Biochemist: The target is a DapH/DapD/GlmU-related protein from Actinomycetospora: MSVVLRLIRARRSRSRLVRRVALELLALYGIDWPETVEIGPRLSLQHRALGTMVLPHTRIGADVTLYQGVMLGDAVPWLHRRDERPSVIVEDGAVICTGAVVAGSPDRPVIIGRDSVIGANAVLTRSTGVGEVWAGNPARCVGRRDEVEARALARAAGHPAAPVVRNASPAAR

The starting minibinder is: SYDSEDDDELFRKAFEFFLKIGGEDNPEEYKEFLREQGVDEDDFDEILYLFAILAKFERKLNQ

Folding the sequences together gives this model.
């Protein structure tokens, strides 16, 4: 288990001191991880999640993959609302790529659906479905995960891939 | 939250005392302090471990 992952788990310790020391040590990695974040088993951190910031009360399911520089945050952070409801919910198996920004609110949380992928530097302000790939700013669904992965694997092997529906223009309707 | 302010004060007191007595070299004295603060004895070793790591960084940053 990586040092960063041990510190993230220590943020949920019953000991106030353990939680607070873990906060300081995570800050050395540029990570902001509130003690109220819930995490499921087998959290995978790519590049030690350097620079990742997470909003209080965020819920993270099982088998989630987090890259570096991710922001799981508030849509209107300057209002400084005190709410114990989650603004972001990351369901099981989701992958959140480097630099992605997710902006939710307690009244309308952003749910990243099971097995969905949020692409690099995407800005997600709406919930996804299950097994979808979302990219861009603002993020939009660009396809199903299994189809996107199959196309990428076919290209890596030098084989033509089936076309993927583009989700960026009226012609793609 | 207001609770994080109380946690900050406990942390500062506990870490300042750790640094003052050299808690990595005087673990039994430090454990007595933790006991007085109402900390569960099952957590003592983890606290000592994490504070020893943080103390190394603190000392290097202040050289």
């Amino acid at each position: 288990m990586s040092v960063v992952l041990r510190l993230i788990r220590a943020r949920r310790s019953r000991s106030r001191l353990v939680r607070r020391v873990a906060l300081e040590l995570l800050a050395l990695y540029g990570i902001d991880w509130p003690e109220t974040v819930e995490i499921g088993p087998r959290l995978s951190l790519q590049h030690r999640a350097l620079g990742t910031m997470v909003l209080p009360h965020t819920r993270i399911g099982a088998d989630v993959t987090l890259y570096q520089g991710v922001m799981l945050g508030d849509a209107v952070p300057w209002l400084h609302r005190r709410d114990e409801r989650p603004s972001v919910i990351v369901e099981d198996g989701a992958v959140i790529c480097t630099g992605a920004v997710v902006a939710g609110s307690p009244d309308r949380p952003v749910i990243i659906g099971r097995d969905s992928v949020i692409g690099a530097n995407a800005v997600l302000t709406r919930s996804t479905g299950v097994g979808e790939v979302w990219a861009g700013n603002p993020a939009r669904c660009v396809g199903r995960r299994d189809e996107v992965e199959a196309r990428a694997l076919a290209r890596a092997a030098g084989h033509p891939a089936a076309p993927v529906v583009r989700n960026a223009s009226p012609a793609a309707r | 939250s207001y609770d994080s302010e109380d946690d900050d004060e406990l942390f500062r007191k506990a870490f300042e005392f750790f640094l003052k007595i050299g808690g990595e070299d005087n673990p039994e004295e430090y454990k007595e302090f933790l006991r007085e603060q109402g900390v569960d004895e099952d957590d003592f070793d983890e606290i000592l471990y994490l504070f020893a790591i943080l103390a190394k960084f603190e000392r290097k940053l202040n050289q």

Structural biologist: All structures and outcomes here are computed predictions, with no experimental check.

Biochemist: Gain, loss or no change from F11D in the binder?

Structural biologist: A large predicted loss. F11, in the binder's first helix, lies against target R20, V21 and E24. With aspartate, no reliable binding arrangement emerges, probably because a broad nonpolar surface gives way to a negative charge near E24. The starting design remains our template, the best design so far.

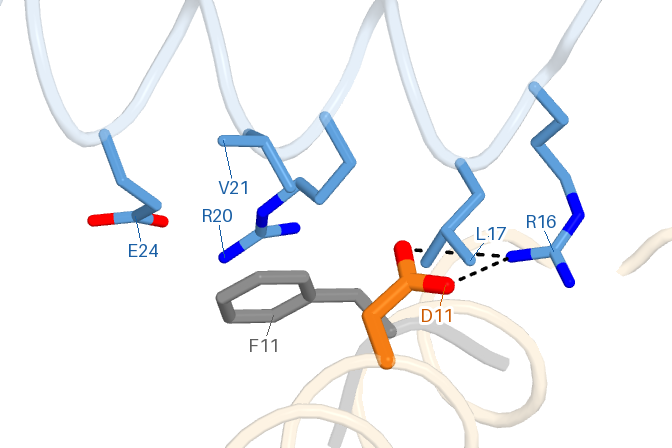
F11D is shown with the old side chain in gray, the new one in orange, and target R16, L17, R20, V21 and E24 in blue. Throughout, dashed lines are the polar contacts of just the one model drawn; the text counts only contacts that most of the models share.

Biochemist: Does E46H improve binding to the target?

Structural biologist: No, predicted binding is worse. E46, in the binder's third helix, rests on target V18. The mutant cannot be placed with confidence, so its contacts offer no explanation. We keep glutamate.

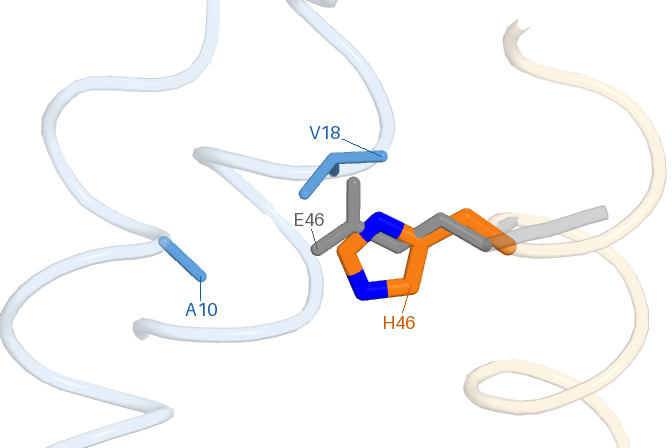
E46H is shown with target A10 and V18.

Biochemist: What would you expect from A14L?

Structural biologist: Expect weaker binding, likely. A14, in the first helix, touches target L17. The mutant's placement is uncertain, but leucine may be too bulky for a space that suits a methyl group. Alanine stays.

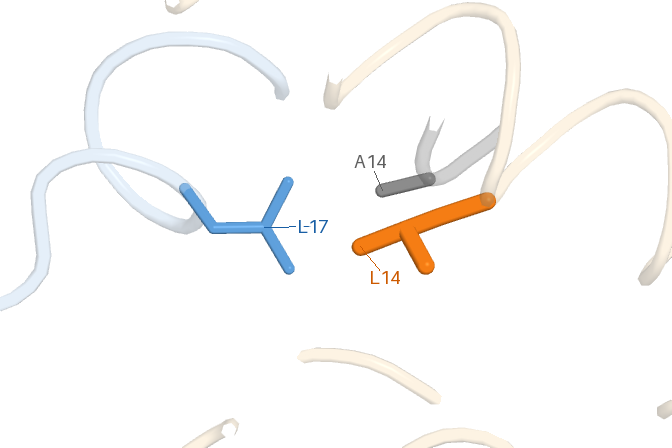
A14L appears beside target L17.

Biochemist: How would D42E together with E46L change the interaction?

Structural biologist: The pair is predicted to weaken it. In the template's third helix, D42 forms a salt bridge with target R14, and E46 meets target V18. The mutant has no dependable docking, and neither mutation can be blamed separately. The template stands.

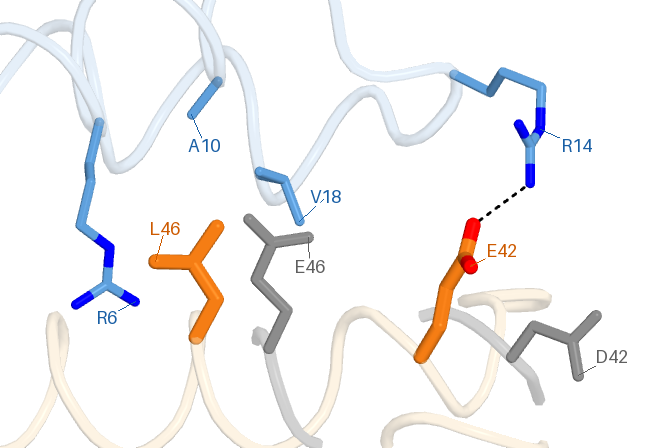
D42E and E46L are shown with target R6, A10, R14 and V18.

Biochemist: Does D3S with D42E make the binder less effective?

Structural biologist: No, more effective in the prediction. The binder's loop residue D3 has no steady partner, while serine grazes target R20 and L23. E42 preserves the salt bridge to target R14. Binder F51 also gains target L17, while binder L50 loses target V18. Neither mutation can take the credit alone, and both enter the template.

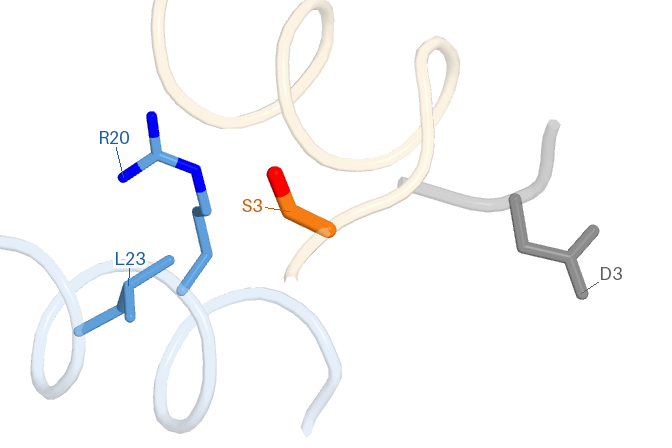
D3S is shown with target R20 and L23, with the old binder laid onto the new pose.

Biochemist: Sort Y2N plus D40P into a bin: stronger binder, weaker binder or no change.

Structural biologist: Weaker binder, as modelled. Both sit in loops. Y2 lies against target L23, D32, P34 and P56 and hydrogen-bonds to the backbone of target V54, while D40 pairs with target R14. Neither replacement holds a steady contact, so either loss could matter. We keep the template.

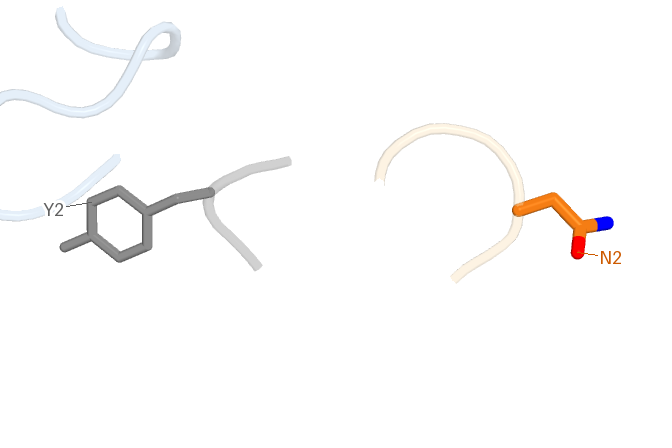
Y2N is shown with the old binder laid onto the new pose and no target residue close enough to draw.

Biochemist: Gain, loss or no change from S1N?

Structural biologist: Essentially no predicted change. Serine at the binder's tip has no lasting contact, and asparagine only brushes target P56 and R82, presumably too lightly to matter. Serine stays.

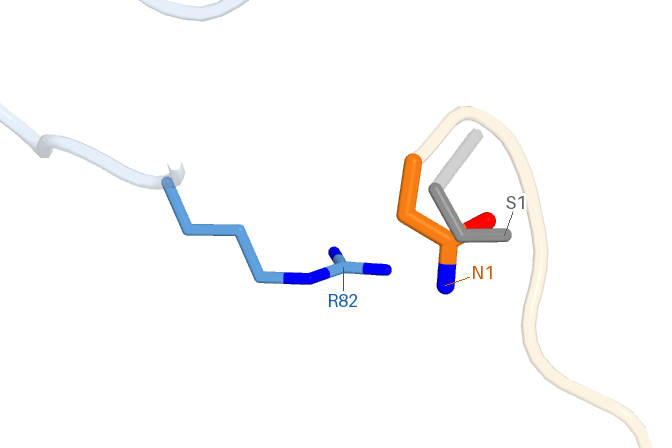
S1N appears with target R82.

Biochemist: Does E42I improve binding?

Structural biologist: No, it's predicted to be roughly neutral. The salt bridge to target R14 becomes a glancing touch, while binder Y2 gains a backbone hydrogen bond to target R11. That may compensate, or this bridge may be dispensable with other binder acids nearby. The template keeps E42.

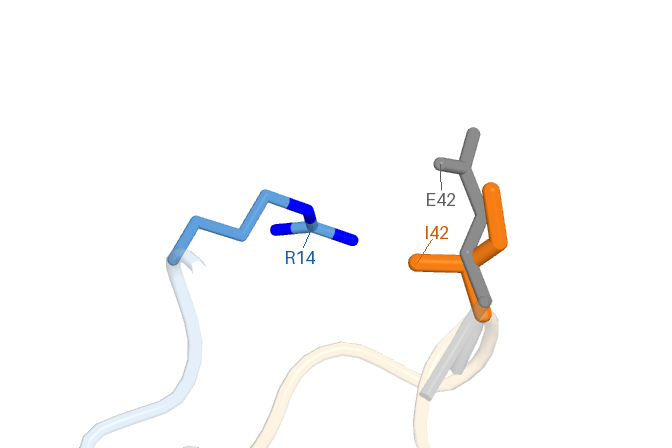
E42I is shown beside target R14.

Biochemist: What would you expect if L54G were applied?

Structural biologist: Expect much weaker binding. L54, in the third helix, presses against target E24 and L25, and the mutant finds no convincing placement. Glycine removes the packing side chain and may also loosen the helix. Leucine stays.

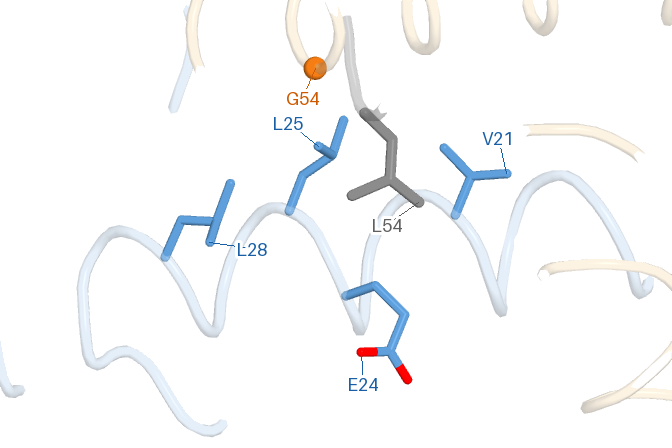
L54G is shown with target V21, E24, L25 and L28.

Biochemist: How would Y2N alone change the interaction?

Structural biologist: It likely wouldn't, going by the prediction. The tyrosine's packing and hydrogen bond disappear again. Meanwhile binder L10 gains contact with target R16, and binder D6 loses its backbone hydrogen bond to that arginine. Y2 stays, but looks dispensable despite its contacts. That points to D40P in the earlier pair, perhaps through the lost salt bridge or proline's constrained backbone.

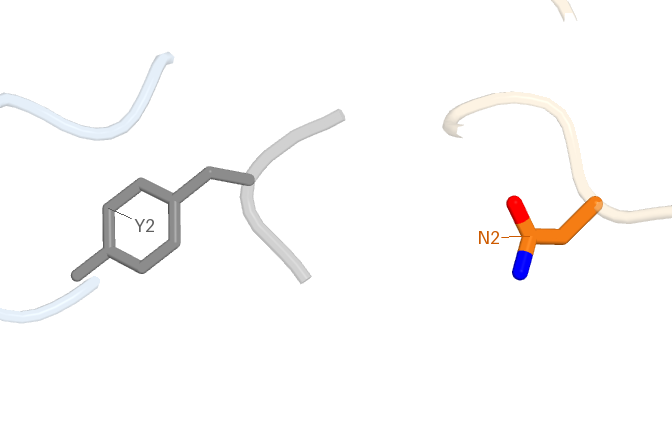
Y2N appears with the old binder overlaid on the new pose and no target residue near enough to draw.

Biochemist: Does F11D make the current template less effective?

Structural biologist: Yes, far less effective, as computed. F11 still rests on target R20, V21 and E24, and aspartate again leaves the docking unresolved. D3S and D42E apparently cannot make up for the ring, which we retain.

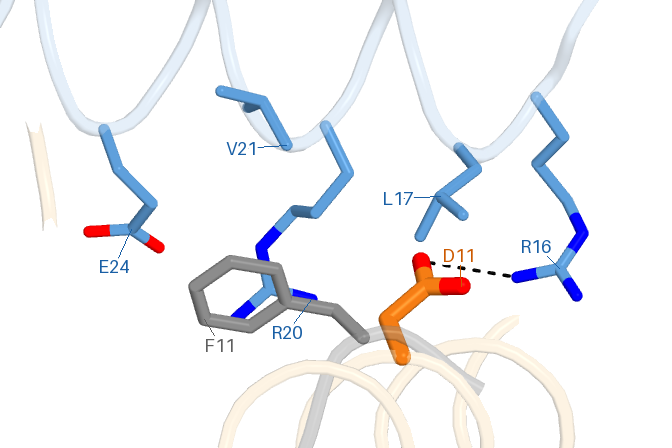
F11D is shown among target R16, L17, R20, V21 and E24.

Biochemist: Which bin for A14Q: stronger, weaker or no change?

Structural biologist: Weaker, by prediction. Glutamine touches target L17 just as alanine does, so the contacts alone don't explain it. Since nonpolar leucine and polar glutamine both do worse, I infer that size is the problem. We keep A14.

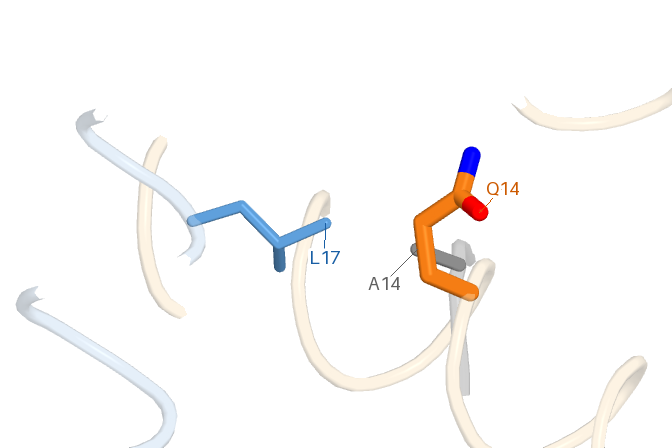
A14Q appears beside target L17.

Biochemist: Gain, loss or no change from S3W with D6E?

Structural biologist: A predicted loss. Where serine skims target R20 and L23, tryptophan settles against L23. In the first helix, D6's backbone hydrogen bond to target R16 gives way to a faint contact from glutamate. The added packing may not repay that loss, but the two effects can't be separated. Neither mutation is kept.

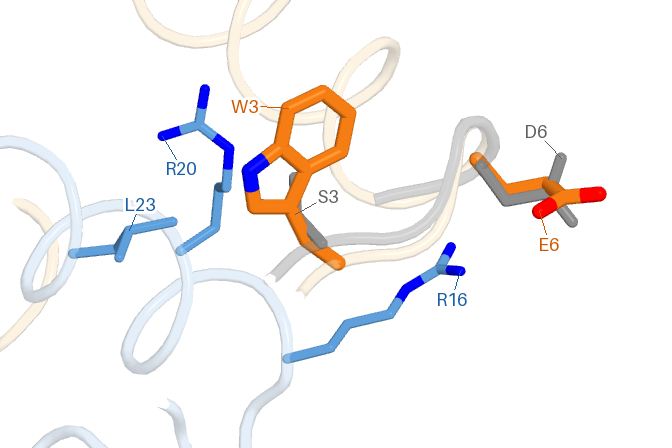
S3W and D6E are shown with target R16, R20 and L23.

Biochemist: Does D43W improve binding?

Structural biologist: No, it makes modelled binding worse. D43, in the third helix, sits against target S15. Tryptophan instead reaches target R6, L7, A10 and V18, and the binder shifts. Binder E42 loses its bridge to target R14, binder E46 trades target V18 for a bridge to R6, and binder I47 moves from target L17 to V21. Binder L10 gains target R16. The bulky ring seems to displace a better arrangement, so D43 stays.

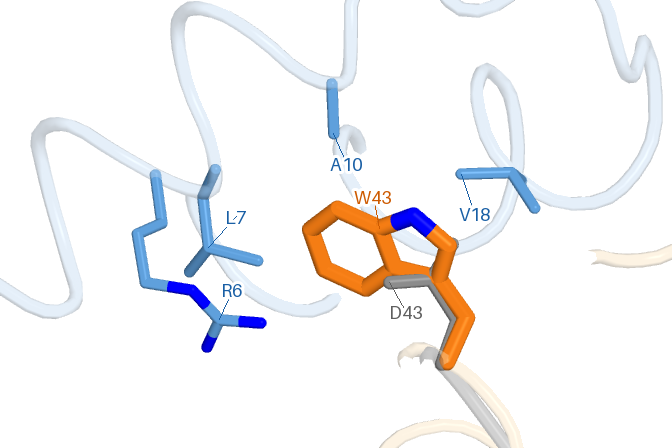
D43W is shown with target R6, L7, A10 and V18, with the old binder laid onto the new pose.

Biochemist: What would you expect from E58K?

Structural biologist: Expect stronger binding, probably. Neither side chain at this third-helix position steadily touches the target. However, neighboring F57 gains target L25 and Y29, and binder L10 gains target R16 as binder D6 loses its backbone hydrogen bond there. The effect may be indirect, through charge balance or the seating of the helix. K58 joins the template.

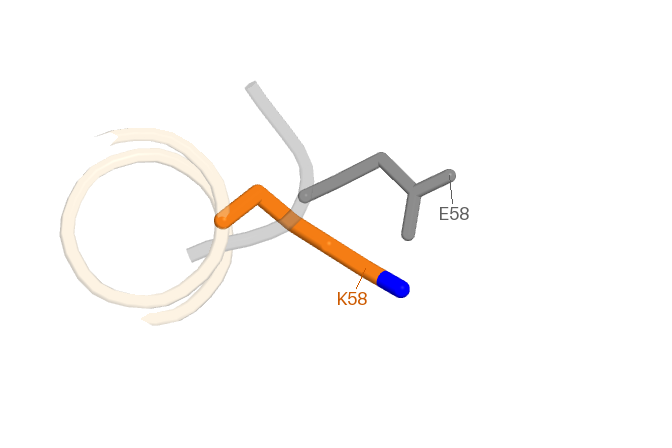
E58K is shown with no target residue close enough to draw.

Biochemist: How would Y2D change the interaction?

Structural biologist: It is predicted to stay about the same. Tyrosine lies against target L23, D32 and P34 and hydrogen-bonds to D32, whereas aspartate only just reaches target E35. As with asparagine, losing these loop contacts seems to cost little. The template is unchanged.

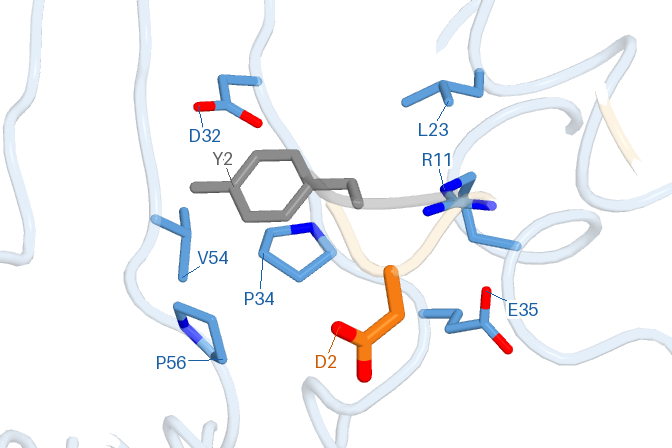
Y2D appears with target R11, L23, D32, P34, E35, V54 and P56.

Biochemist: Does I53M render the binder less effective?

Structural biologist: No, more effective, as modelled. I53, in the third helix, contacts target L25. Methionine keeps that contact and adds target V3, while binder L50 regains target V18. Its longer, flexible side chain plausibly extends the nonpolar packing. M53 is carried forward.

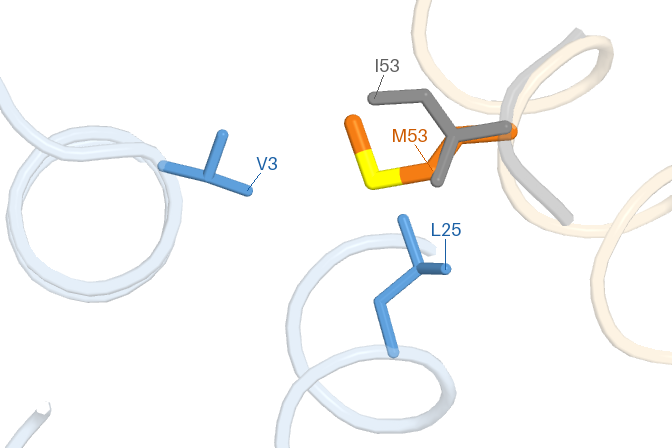
I53M is shown with target V3 and L25.

Biochemist: Which design is best overall?

Structural biologist: The one carrying D3S, D42E, I53M and E58K. It ranks far above the start in the predictions, and its interface is modelled with confidence: SYSSEDDDELFRKAFEFFLKIGGEDNPEEYKEFLREQGVDEEDFDEILYLFAMLAKFKRKLNQ

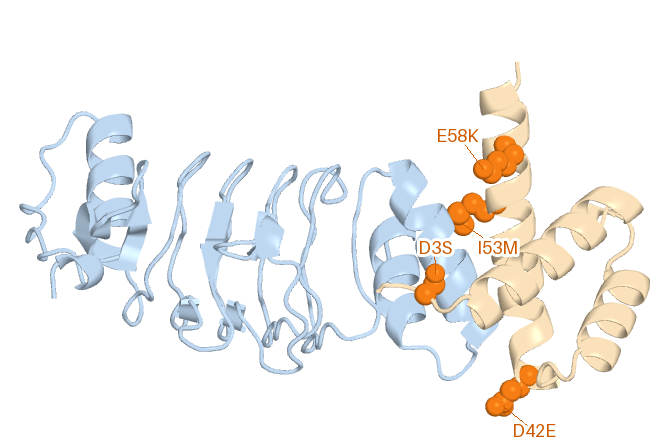
The final complex shows the target in pale blue and the binder in pale orange, with side chains that differ from the start as orange spheres.

Biochemist: So what does this target want from a binder?

Structural biologist: The predictions favor nonpolar side chains covering the target helix that bears L17, V18, V21, L25 and L28. The clearest cases are the binder's aromatic F11 and aliphatic L54, with a small alanine at 14 and methionine at 53. Binder L10, I47, L50, F51 and F57 complete that surface, though no mutant tests them.

Around it, the predictions place acids opposite target arginines: binder D7 with R16, D8 with R20, and D40, E42 and D43 with R14. They also favor lysine at 58, glutamate at 46, and serine at 3 together with glutamate at 42. Binder positions 1, 2 and 42 tolerate the single substitutions tried.

They argue against aspartate at 11, glycine at 54, larger side chains at 14, tryptophan at 43, histidine at 46 and probably proline at 40.